The site on this target, an Mrr domain-containing type IV restriction endonuclease protein from Domibacillus, poses a mixed chemical problem. A binder must cover nonpolar side chains while accommodating exposed backbone groups and nearby charges of both signs.

Target sequence: MPISLDRLKVPDEFVLTQEEVIEAVTDYFIKHGWTVQIEAASGGHDLVADKQEWNAYIKCKGSRGKRQQEGMVYDNTQLRGNTGDQIEKLIRAQGEAENPSLFIMANPGLDRMKWVVSKLETGLDKLDIIRMWIYPDRTIKWDIPAHLLRIARKLGIEKN

Starting design, a 63-residue minibinder: MSKEEILEKYIRELRVVVRTYESIVRIKKEDGDSEDGKEIIKFLLKWIIKFIERAKELAEELQ

Computed backbone of the complex, before any changes:
């Protein structure tokens, strides 16, 4: 159930739609030498990026729905559901991938989103799931499982 | 899944195994002594094992 920003205990710092997150992610990966394909959600992947023999599977969510009235955002239940959907689809991609691959969940870098994801941090690290945080100015912040840092950087991820 | 479909998938999996092996060889040549190269090779070894196991399962279905 969407909620008005005025009814949050602490208003979200900003609002991004899924489409805005997808656009920022696409621009980032193209800038860093990847070829990006945008897939319909029905296939279980929002973006698949290719670089040489490597793949990146990226599942993107926003903080509000595209059709929601301005000033409305996802409530905490919807954010948790969206996070669960991202993780399920990334785990499916891990079983289907036909190249050595990275698996990325991309979300707006809001405190509410970070709080939801922080409860899963240890599990996400064990599942080899990278967290990509998107800001309105196209700033990108990363939380990368330690054992994936070197390969990610070599492939242009976390590169300045 | 038909035997023809299983065979096609098996052949694809073998190509993936070969491609991953070629990546390991290339990185070992270019960067094999560095900590970065060692970690990348470790990552690729995990993936090639996974691809080999998928291929083995498909081969068993063909018998």
């Amino acid at each position: 159930m969407p909620i008005s920003l005025d009814r949050l205990k602490v208003p979200d710092e900003f609002v991004l739609t899924q489409e805005e997150v997808i656009e920022a992610v696409t621009d980032y990966f193209i800038k860093h030498g990847w070829t990006v394909q945008i897939e319909a959600a029905s296939g279980g992947h929002d973006l698949v990026a290719d670089k040489q023999e490597w793949n990146a599977y990226i599942k993107c969510k926003g903080s509000r729905g595209k059709r929601q009235q301005e000033g409305m955002v996802y409530d905490n239940t919807q954010l948790r559901g969206n996070t669960g959907d991202q993780i399920e689809k990334l785990i499916r991609a891990q079983g289907e991938a036909e190249n050595p691959s990275l698996f990325i969940m991309a979300n707006p870098g809001l405190d509410r989103m970070k709080w939801v994801v922080s409860k899963l941090e240890t599990g996400l690290d064990k599942l080899d799931i990278i967290r990509m945080w998107i800001y309105p100015d196209r700033t990108i912040k990363w939380d990368i499982p330690a054992h994936l840092l070197r390969i990610a950087r070599k492939l242009g991820i976390e590169k300045n | 899944m038909s035997k023809e479909e299983i065979l096609e998938k098996y052949i694809r999996e073998l190509r993936v195994v070969v491609r991953t092996y070629e990546s390991i060889v290339r990185i070992k040549k270019e960067d094999g002594d560095s900590e970065d190269g060692k970690e990348i090779i470790k990552f690729l070894l995990k993936w090639i094992i996974k691809f080999i196991e998928r291929a083995k399962e498909l081969a068993e279905e063909l018998q």

In the starting model, binder helix 1 faces the target's loop residues Glu53, Glu98 and Asn99. Helix 2 lies across the target's Trp54, Pro100, Phe103, Leu148 and Ile151, near the basic Arg150 and Lys154. All structures and binding outcomes here are computational estimates, and none has been measured. Each mutant is made from the current lead, the best binder up to that point, and is compared with it.

Consider Val16→Tyr in helix 1, which raises the predicted affinity. Both side chains pack against target Glu98, and the larger ring may cover it more fully. Binder Trp47 gains contact with target Asn99, while binder Arg12 gives up its salt bridge to Glu98. This mutant becomes the current lead.

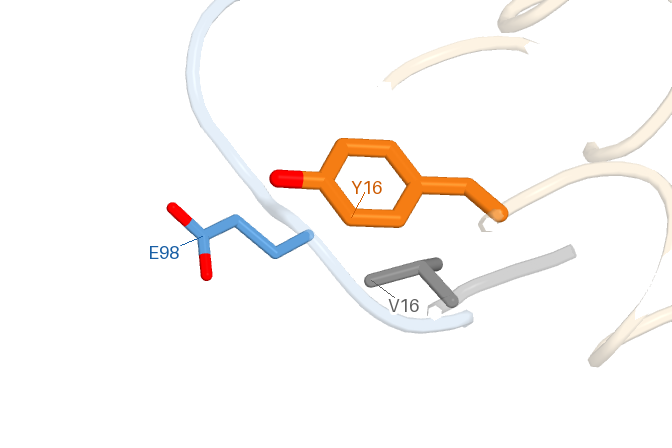
Val16→Tyr beside target Glu98, with the old side chain gray, the new one orange and target residues blue. Throughout, dashed lines are the polar contacts of just the one model drawn; the text counts only contacts that most of the models share.

If we introduce Ile40→Phe in helix 2, we see much looser predicted binding. Ile40 fits against the target's Trp54, Ile151 and Lys154, whereas the mutant cannot be placed reliably on the target. A rigid ring may be too bulky for this space, and isoleucine stays.

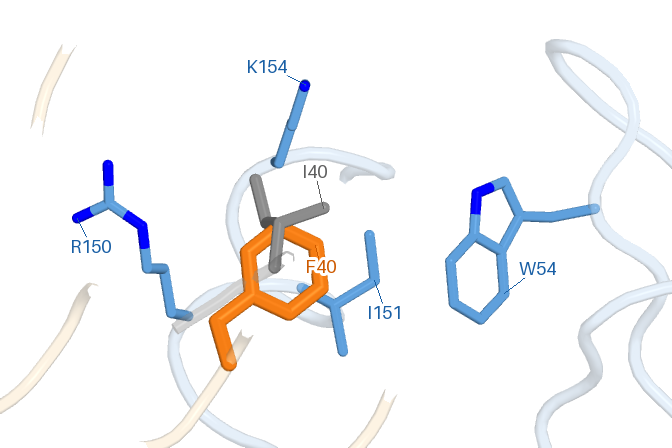
Ile40→Phe with target Trp54, Arg150, Ile151 and Lys154.

The complex bearing Asp36→Ile and Phe51→Tyr, both in helix 2, is likely far looser. In the lead, Asp36 forms a salt bridge with target Arg150, and Phe51 rests on target Glu98 and Asn99. The mutant gives no dependable model, so the lost charge and the added hydroxyl cannot be judged separately. Neither is kept.

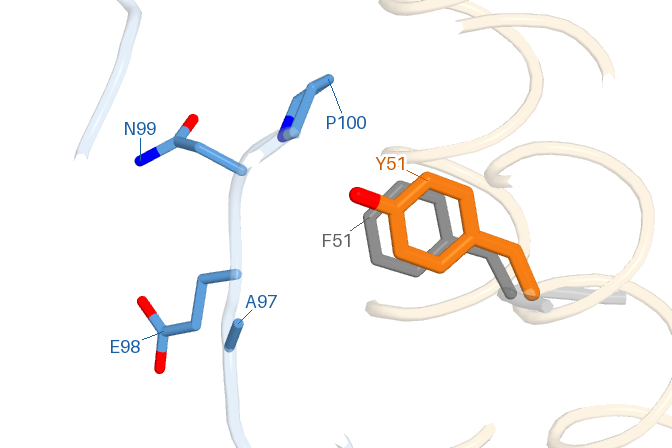
Phe51→Tyr, overlaid on the earlier design's pose, with target Ala97, Glu98, Asn99 and Pro100.

Arg19→Tyr in helix 1, together with Lys46→Thr in helix 2, appears to impair modelled binding. Arg19 hydrogen-bonds to target Asn99 and the Glu98 backbone, while Lys46 pairs with target Asp128 and hydrogen-bonds to His147. Neither replacement holds a stable contact, and binder Trp47 loses touch with Asn99. Either mutation could be responsible, and the lead is unchanged.

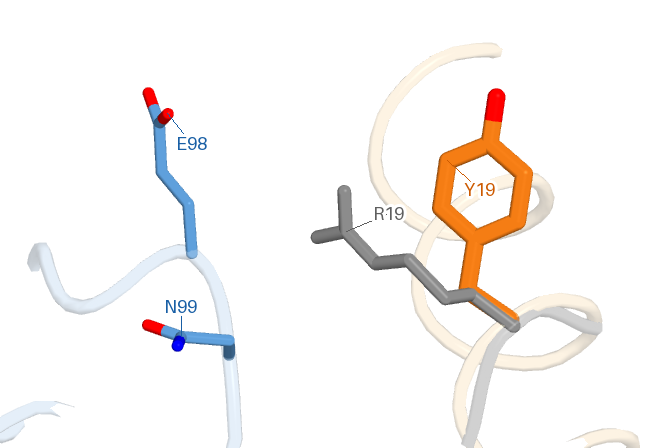
Arg19→Tyr near target Glu98 and Asn99.

With Tyr16→Arg and Ile40→Gln, binding is expected to decrease. Arg16 still packs on target Glu98 and adds a salt bridge to it. Gln40 keeps the contacts with target Ile151 and Lys154 but loses Trp54. The new ion pair does not appear to offset the combined changes, and both are dropped.

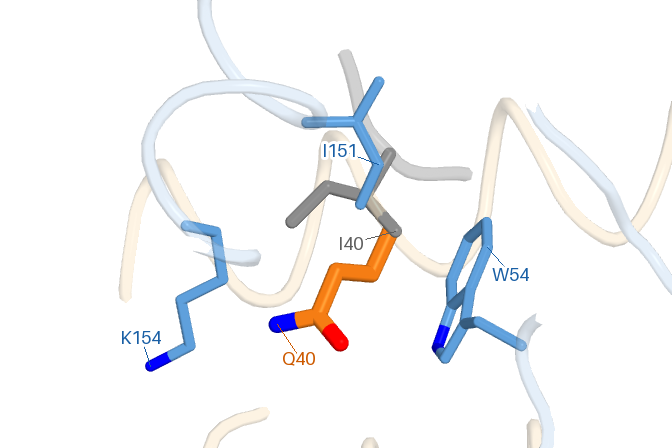
Ile40→Gln with target Trp54, Ile151 and Lys154.

With Phe51→His introduced, the predicted affinity falls. Histidine stays against target Glu98 and hydrogen-bonds to its backbone, but no longer covers Asn99, and binder Arg19 loses its own bond to that backbone. Binder Glu30 and Asp31 gain salt bridges to target Lys154, and binder Lys50 bonds to the target Gln94 backbone. These polar gains seem a poor exchange for the larger nonpolar ring, so Phe51 remains.

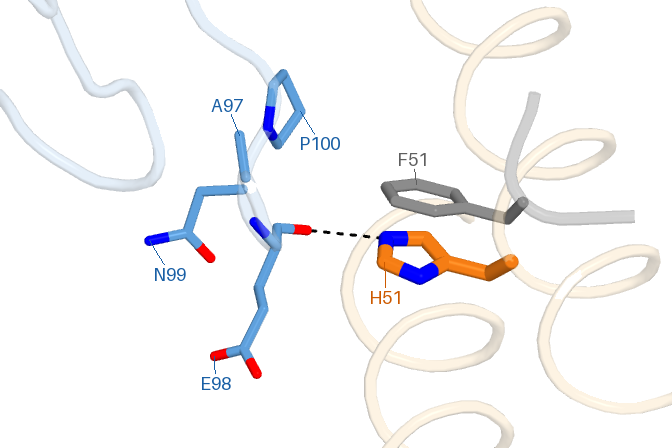
Phe51→His beside target Ala97, Glu98, Asn99 and Pro100.

Consider Asp36→Tyr, which sharply lowers the predicted affinity and is discarded. A neutral ring cannot reproduce the salt bridge to target Arg150, and no reliable binding geometry emerges. Lost charge is a plausible cause, although this mutant also adds bulk.

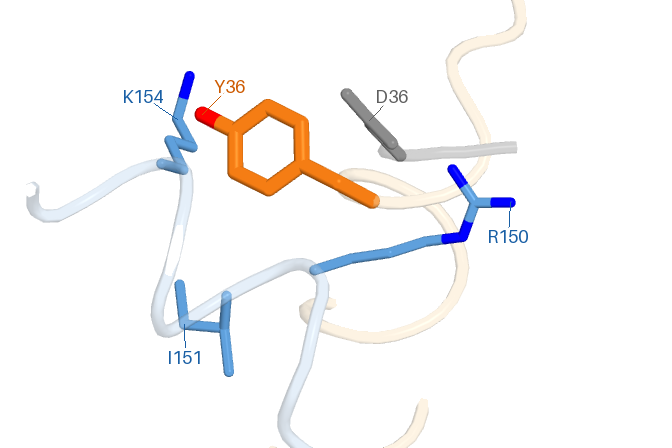
Asp36→Tyr, overlaid on the earlier design's pose, with target Arg150, Ile151 and Lys154.

Introducing Phe43→Tyr in helix 2 gives tighter predicted binding. The ring keeps its packing on the target's Trp54, Leu148 and Ile151, loses Leu102, and gains a hydrogen bond to the Ser101 backbone. Binder Glu39 also picks up target His147 and the Arg150 backbone. Tyrosine probably suits this spot because its hydroxyl finds a polar partner beside the nonpolar patch. This mutant becomes the current lead.

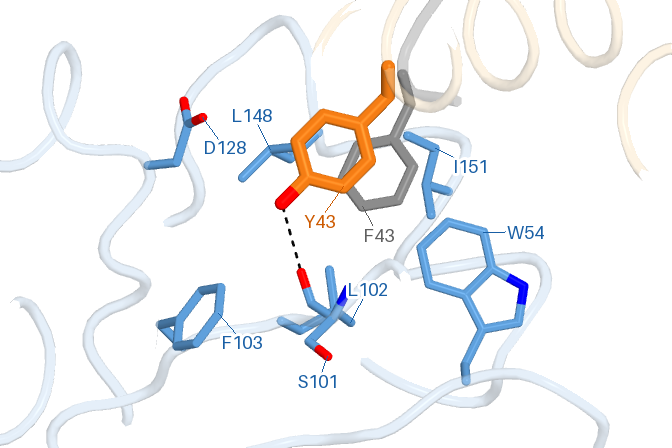
Phe43→Tyr among target Trp54, Ser101, Leu102, Phe103, Asp128, Leu148 and Ile151.

The complex bearing Arg19→Lys and Ser23→Arg, both in helix 1, is likely tighter. Lys19 relinquishes the hydrogen bonds to target Glu98 and Asn99. Where Ser23 only hydrogen-bonds to target Glu53, Arg23 packs against it, forms a salt bridge and bonds to its backbone. Binder Glu39 and Arg54 gain backbone bonds to target Leu149 and Gln94, respectively, while binder Leu44 leaves target Trp54. The contacts point toward Arg23, but its contribution is not isolated. Both mutations enter the current lead.

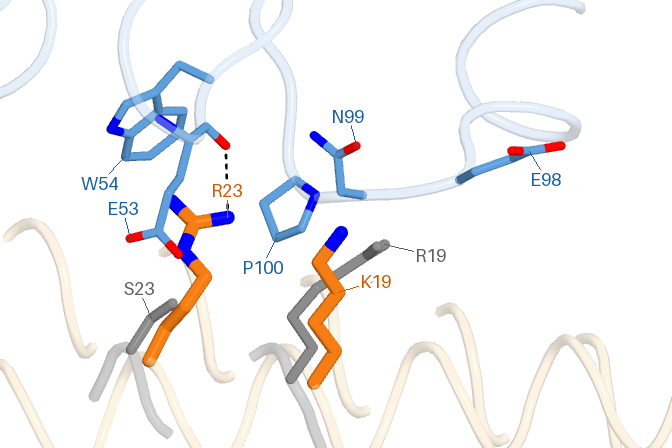
Ser23→Arg and Arg19→Lys with target Glu53, Trp54, Glu98, Asn99 and Pro100.

Ile40→Glu appears to have little effect on modelled binding. In this lead, Ile40 packs on target Ile151 and Lys154, whereas glutamate packs on target Trp54 and forms a salt bridge with Lys154. Binder Leu44 also regains Trp54. The exchange seems even, suggesting that this position tolerates a charge with a suitable partner. The lead retains isoleucine.

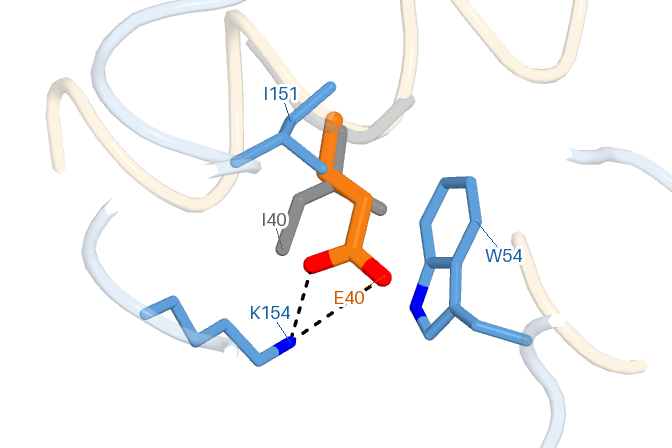
Ile40→Glu with target Trp54, Ile151 and Lys154.

For Arg23→Glu, binding is expected to decrease steeply. All of the arginine's interactions with target Glu53 vanish, and glutamate finds no lasting partner. Binder Arg26 also loses its salt bridge to Glu53, and binder Glu39 its bonds to the target backbone. Repulsion between the acids may displace helix 1, and Arg23 is kept.

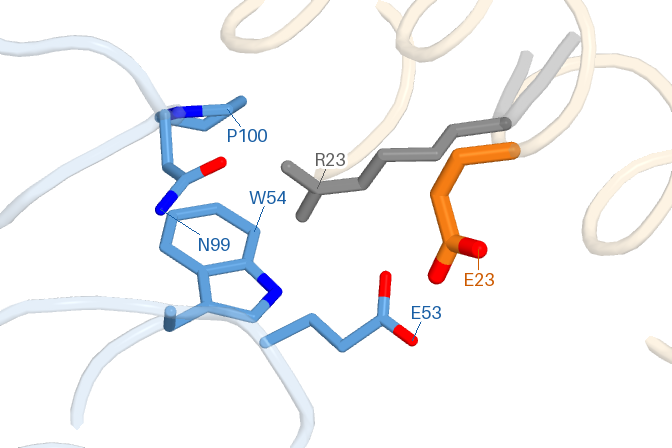
Arg23→Glu near target Glu53, Trp54, Asn99 and Pro100.

With Lys50→Pro introduced, the predicted affinity falls markedly, and the complex cannot be modelled with confidence. Lys50 only grazes target Gln94, so lost contact explains little. Proline lacks the backbone NH that a helix needs and probably distorts helix 2 between Trp47 and Phe51. It is not adopted.

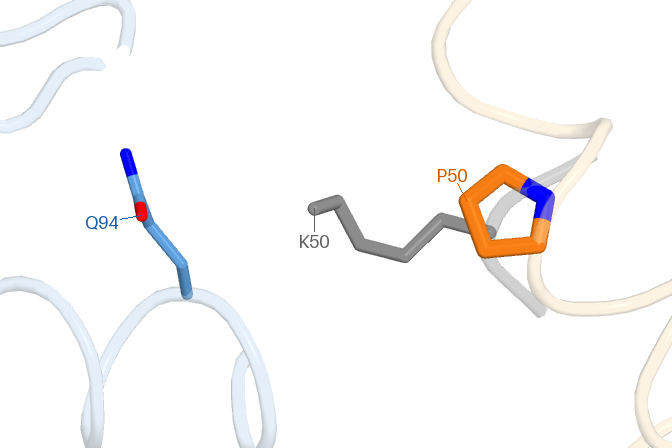
Lys50→Pro near target Gln94.

Consider Asp36→Ser, which greatly lowers the predicted affinity and is set aside. The salt bridge to target Arg150 is again removed, and again no convincing pose results. Because small, polar serine fares as poorly as tyrosine, the missing negative charge is a better explanation than crowding.

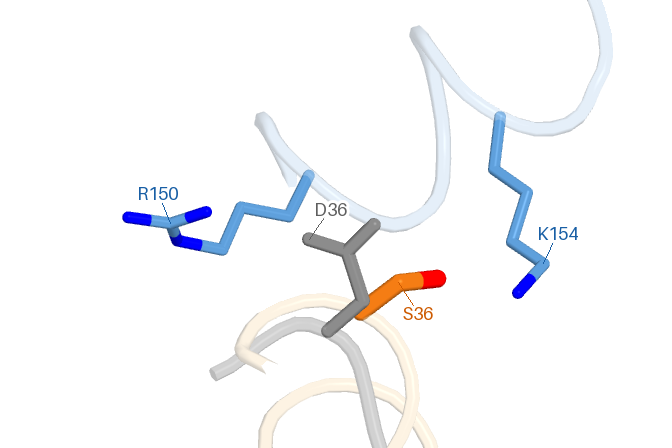
Asp36→Ser, overlaid on the earlier design's pose, with target Arg150 and Lys154.

If we introduce the reversion Tyr43→Phe, we see looser predicted binding. Phenylalanine keeps the packing on target Trp54, Leu148 and Ile151 and adds Pro100, but cannot bond to the Ser101 backbone. Binder Glu39 also loses target His147 and the Leu149 and Arg150 backbone. This single change supports a role for the hydroxyl, and Tyr43 stays.

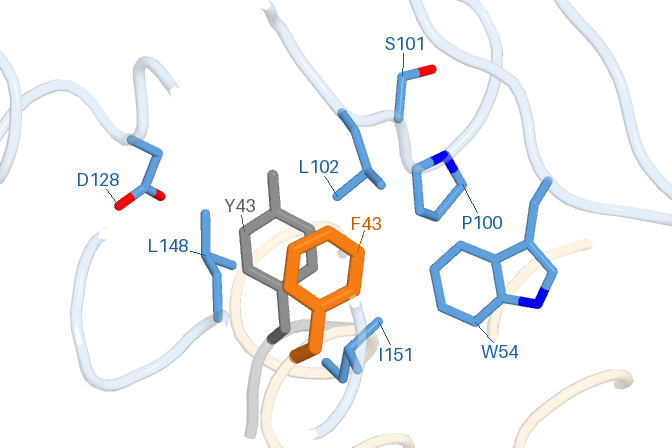
Tyr43→Phe among target Trp54, Pro100, Ser101, Leu102, Asp128, Leu148 and Ile151.

The complex bearing Arg54→Met, toward the end of helix 2, is likely looser. Binder Arg54 hydrogen-bonds to the backbone of target Gln94, Gly95 and Ala97, where a helix gives way to a loop. Methionine has no side-chain donor and makes no persistent contact, and binder Phe51 loses target Pro100. A new bond from binder Lys50 to the Gln94 backbone apparently fails to compensate, so arginine is retained.

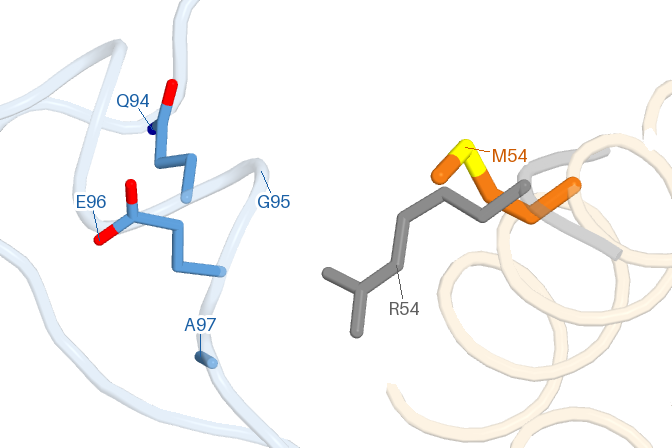
Arg54→Met beside target Gln94, Gly95, Glu96 and Ala97.

Ile40→Val combined with Tyr43→Phe appears to weaken modelled binding. Valine preserves the contacts with target Ile151 and Lys154 and adds Trp54, while Phe43 again lacks the bond to target Ser101. Since the reversion is unfavorable alone, the decline need not come from valine. Neither mutation is carried forward.

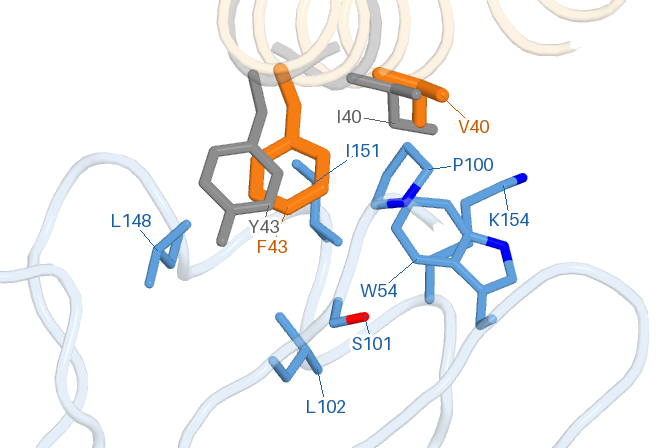
Tyr43→Phe and Ile40→Val with target Trp54, Pro100, Ser101, Leu102, Leu148, Ile151 and Lys154.

With Leu44→Phe in helix 2, binding is expected to stay about level. Leucine touches target Pro100, and the ring extends this packing to target Trp54. However, binder Glu39 loses target His147 and the Leu149 and Arg150 backbone. The gains and losses may cancel, and the lead keeps leucine.

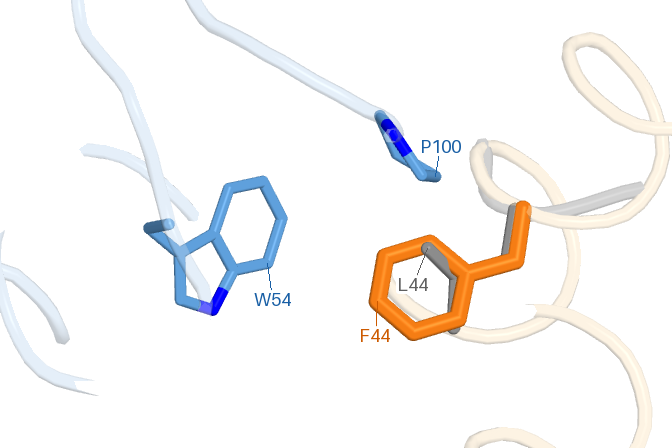
Leu44→Phe against target Trp54 and Pro100.

With Phe51→Asn introduced, the predicted affinity drops substantially. Packing across target Glu98, Asn99 and Pro100 gives way to a hydrogen bond with the Glu98 backbone. Binder Lys9 and Arg12 gain salt bridges to Glu98, apparently without making up the loss. As with histidine, a smaller polar group seems unable to replace the ring's coverage, and Phe51 stays.

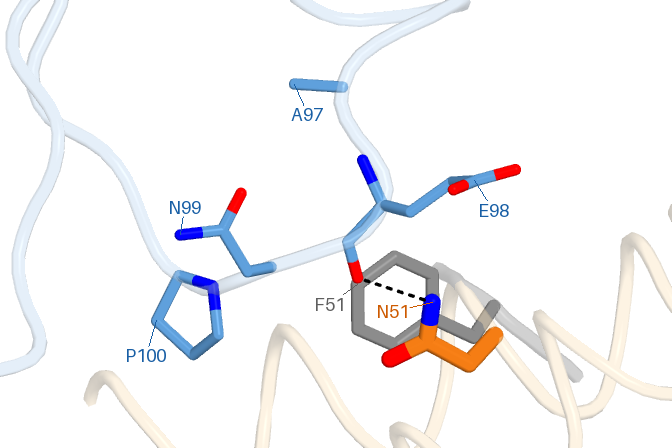
Phe51→Asn beside target Ala97, Glu98, Asn99 and Pro100.

Consider Tyr16→Phe, which neither raises nor lowers the predicted affinity appreciably. In this lead, Tyr16 both packs on and hydrogen-bonds to target Glu98, while phenylalanine keeps only the packing. The ring therefore seems to matter more than the hydroxyl here, in contrast to position 43. The lead is unchanged.

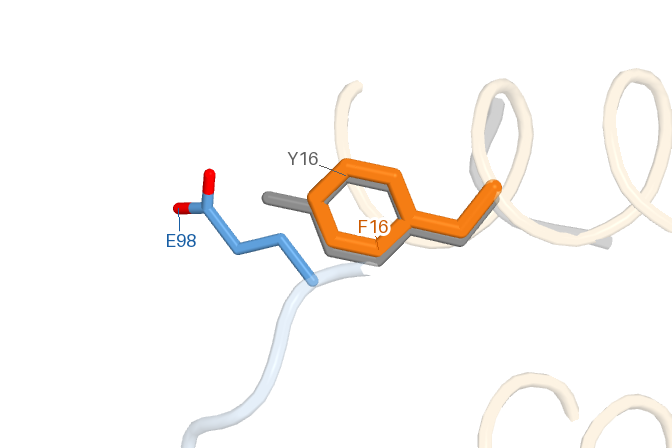
Tyr16→Phe beside target Glu98.

The best design overall carries Val16→Tyr, Arg19→Lys, Ser23→Arg and Phe43→Tyr. It is predicted to bind far better than the starting design, and its interface is modelled with confidence.

Final design: MSKEEILEKYIRELRYVVKTYERIVRIKKEDGDSEDGKEIIKYLLKWIIKFIERAKELAEELQ

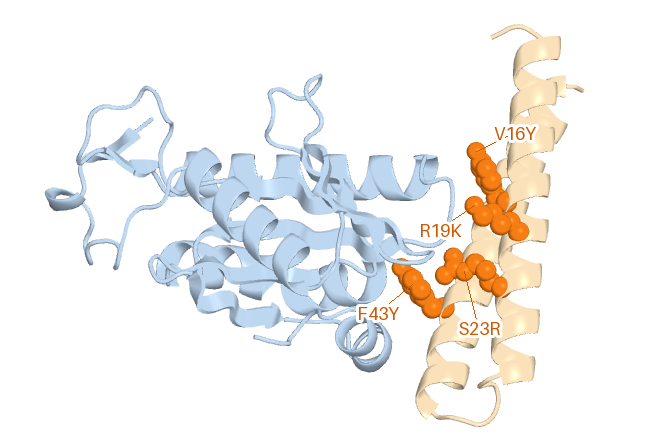
The final complex, with the target pale blue, the binder pale orange and side chains that differ from the start as orange spheres.

Against this target, the predictions favor an aromatic core on binder helix 2. Position 43 prefers tyrosine, which covers target Trp54, Leu148 and Ile151 while bonding to the Ser101 backbone. Position 51 prefers phenylalanine over the target's Glu98–Pro100 loop. Between them, Trp47 packs on target Ala97, Asn99, Pro100, Ser101 and Phe103, although it is never varied. On helix 1, either tyrosine or phenylalanine at position 16 suits target Glu98. Position 44 accepts leucine or phenylalanine, and position 40 isoleucine or glutamate.

Around this core, the predictions favor matched charges and donors: Asp36 against target Arg150, Arg23 with Arg26 against target Glu53, and binder Arg54 against the target's Gln94, Gly95 and Ala97 backbone. They disfavor a neutral residue at 36, an acid at 23, a bulky ring at 40, smaller polar residues at 51, methionine at 54 and proline within helix 2. Added polar contacts appear most useful when the existing packing is preserved.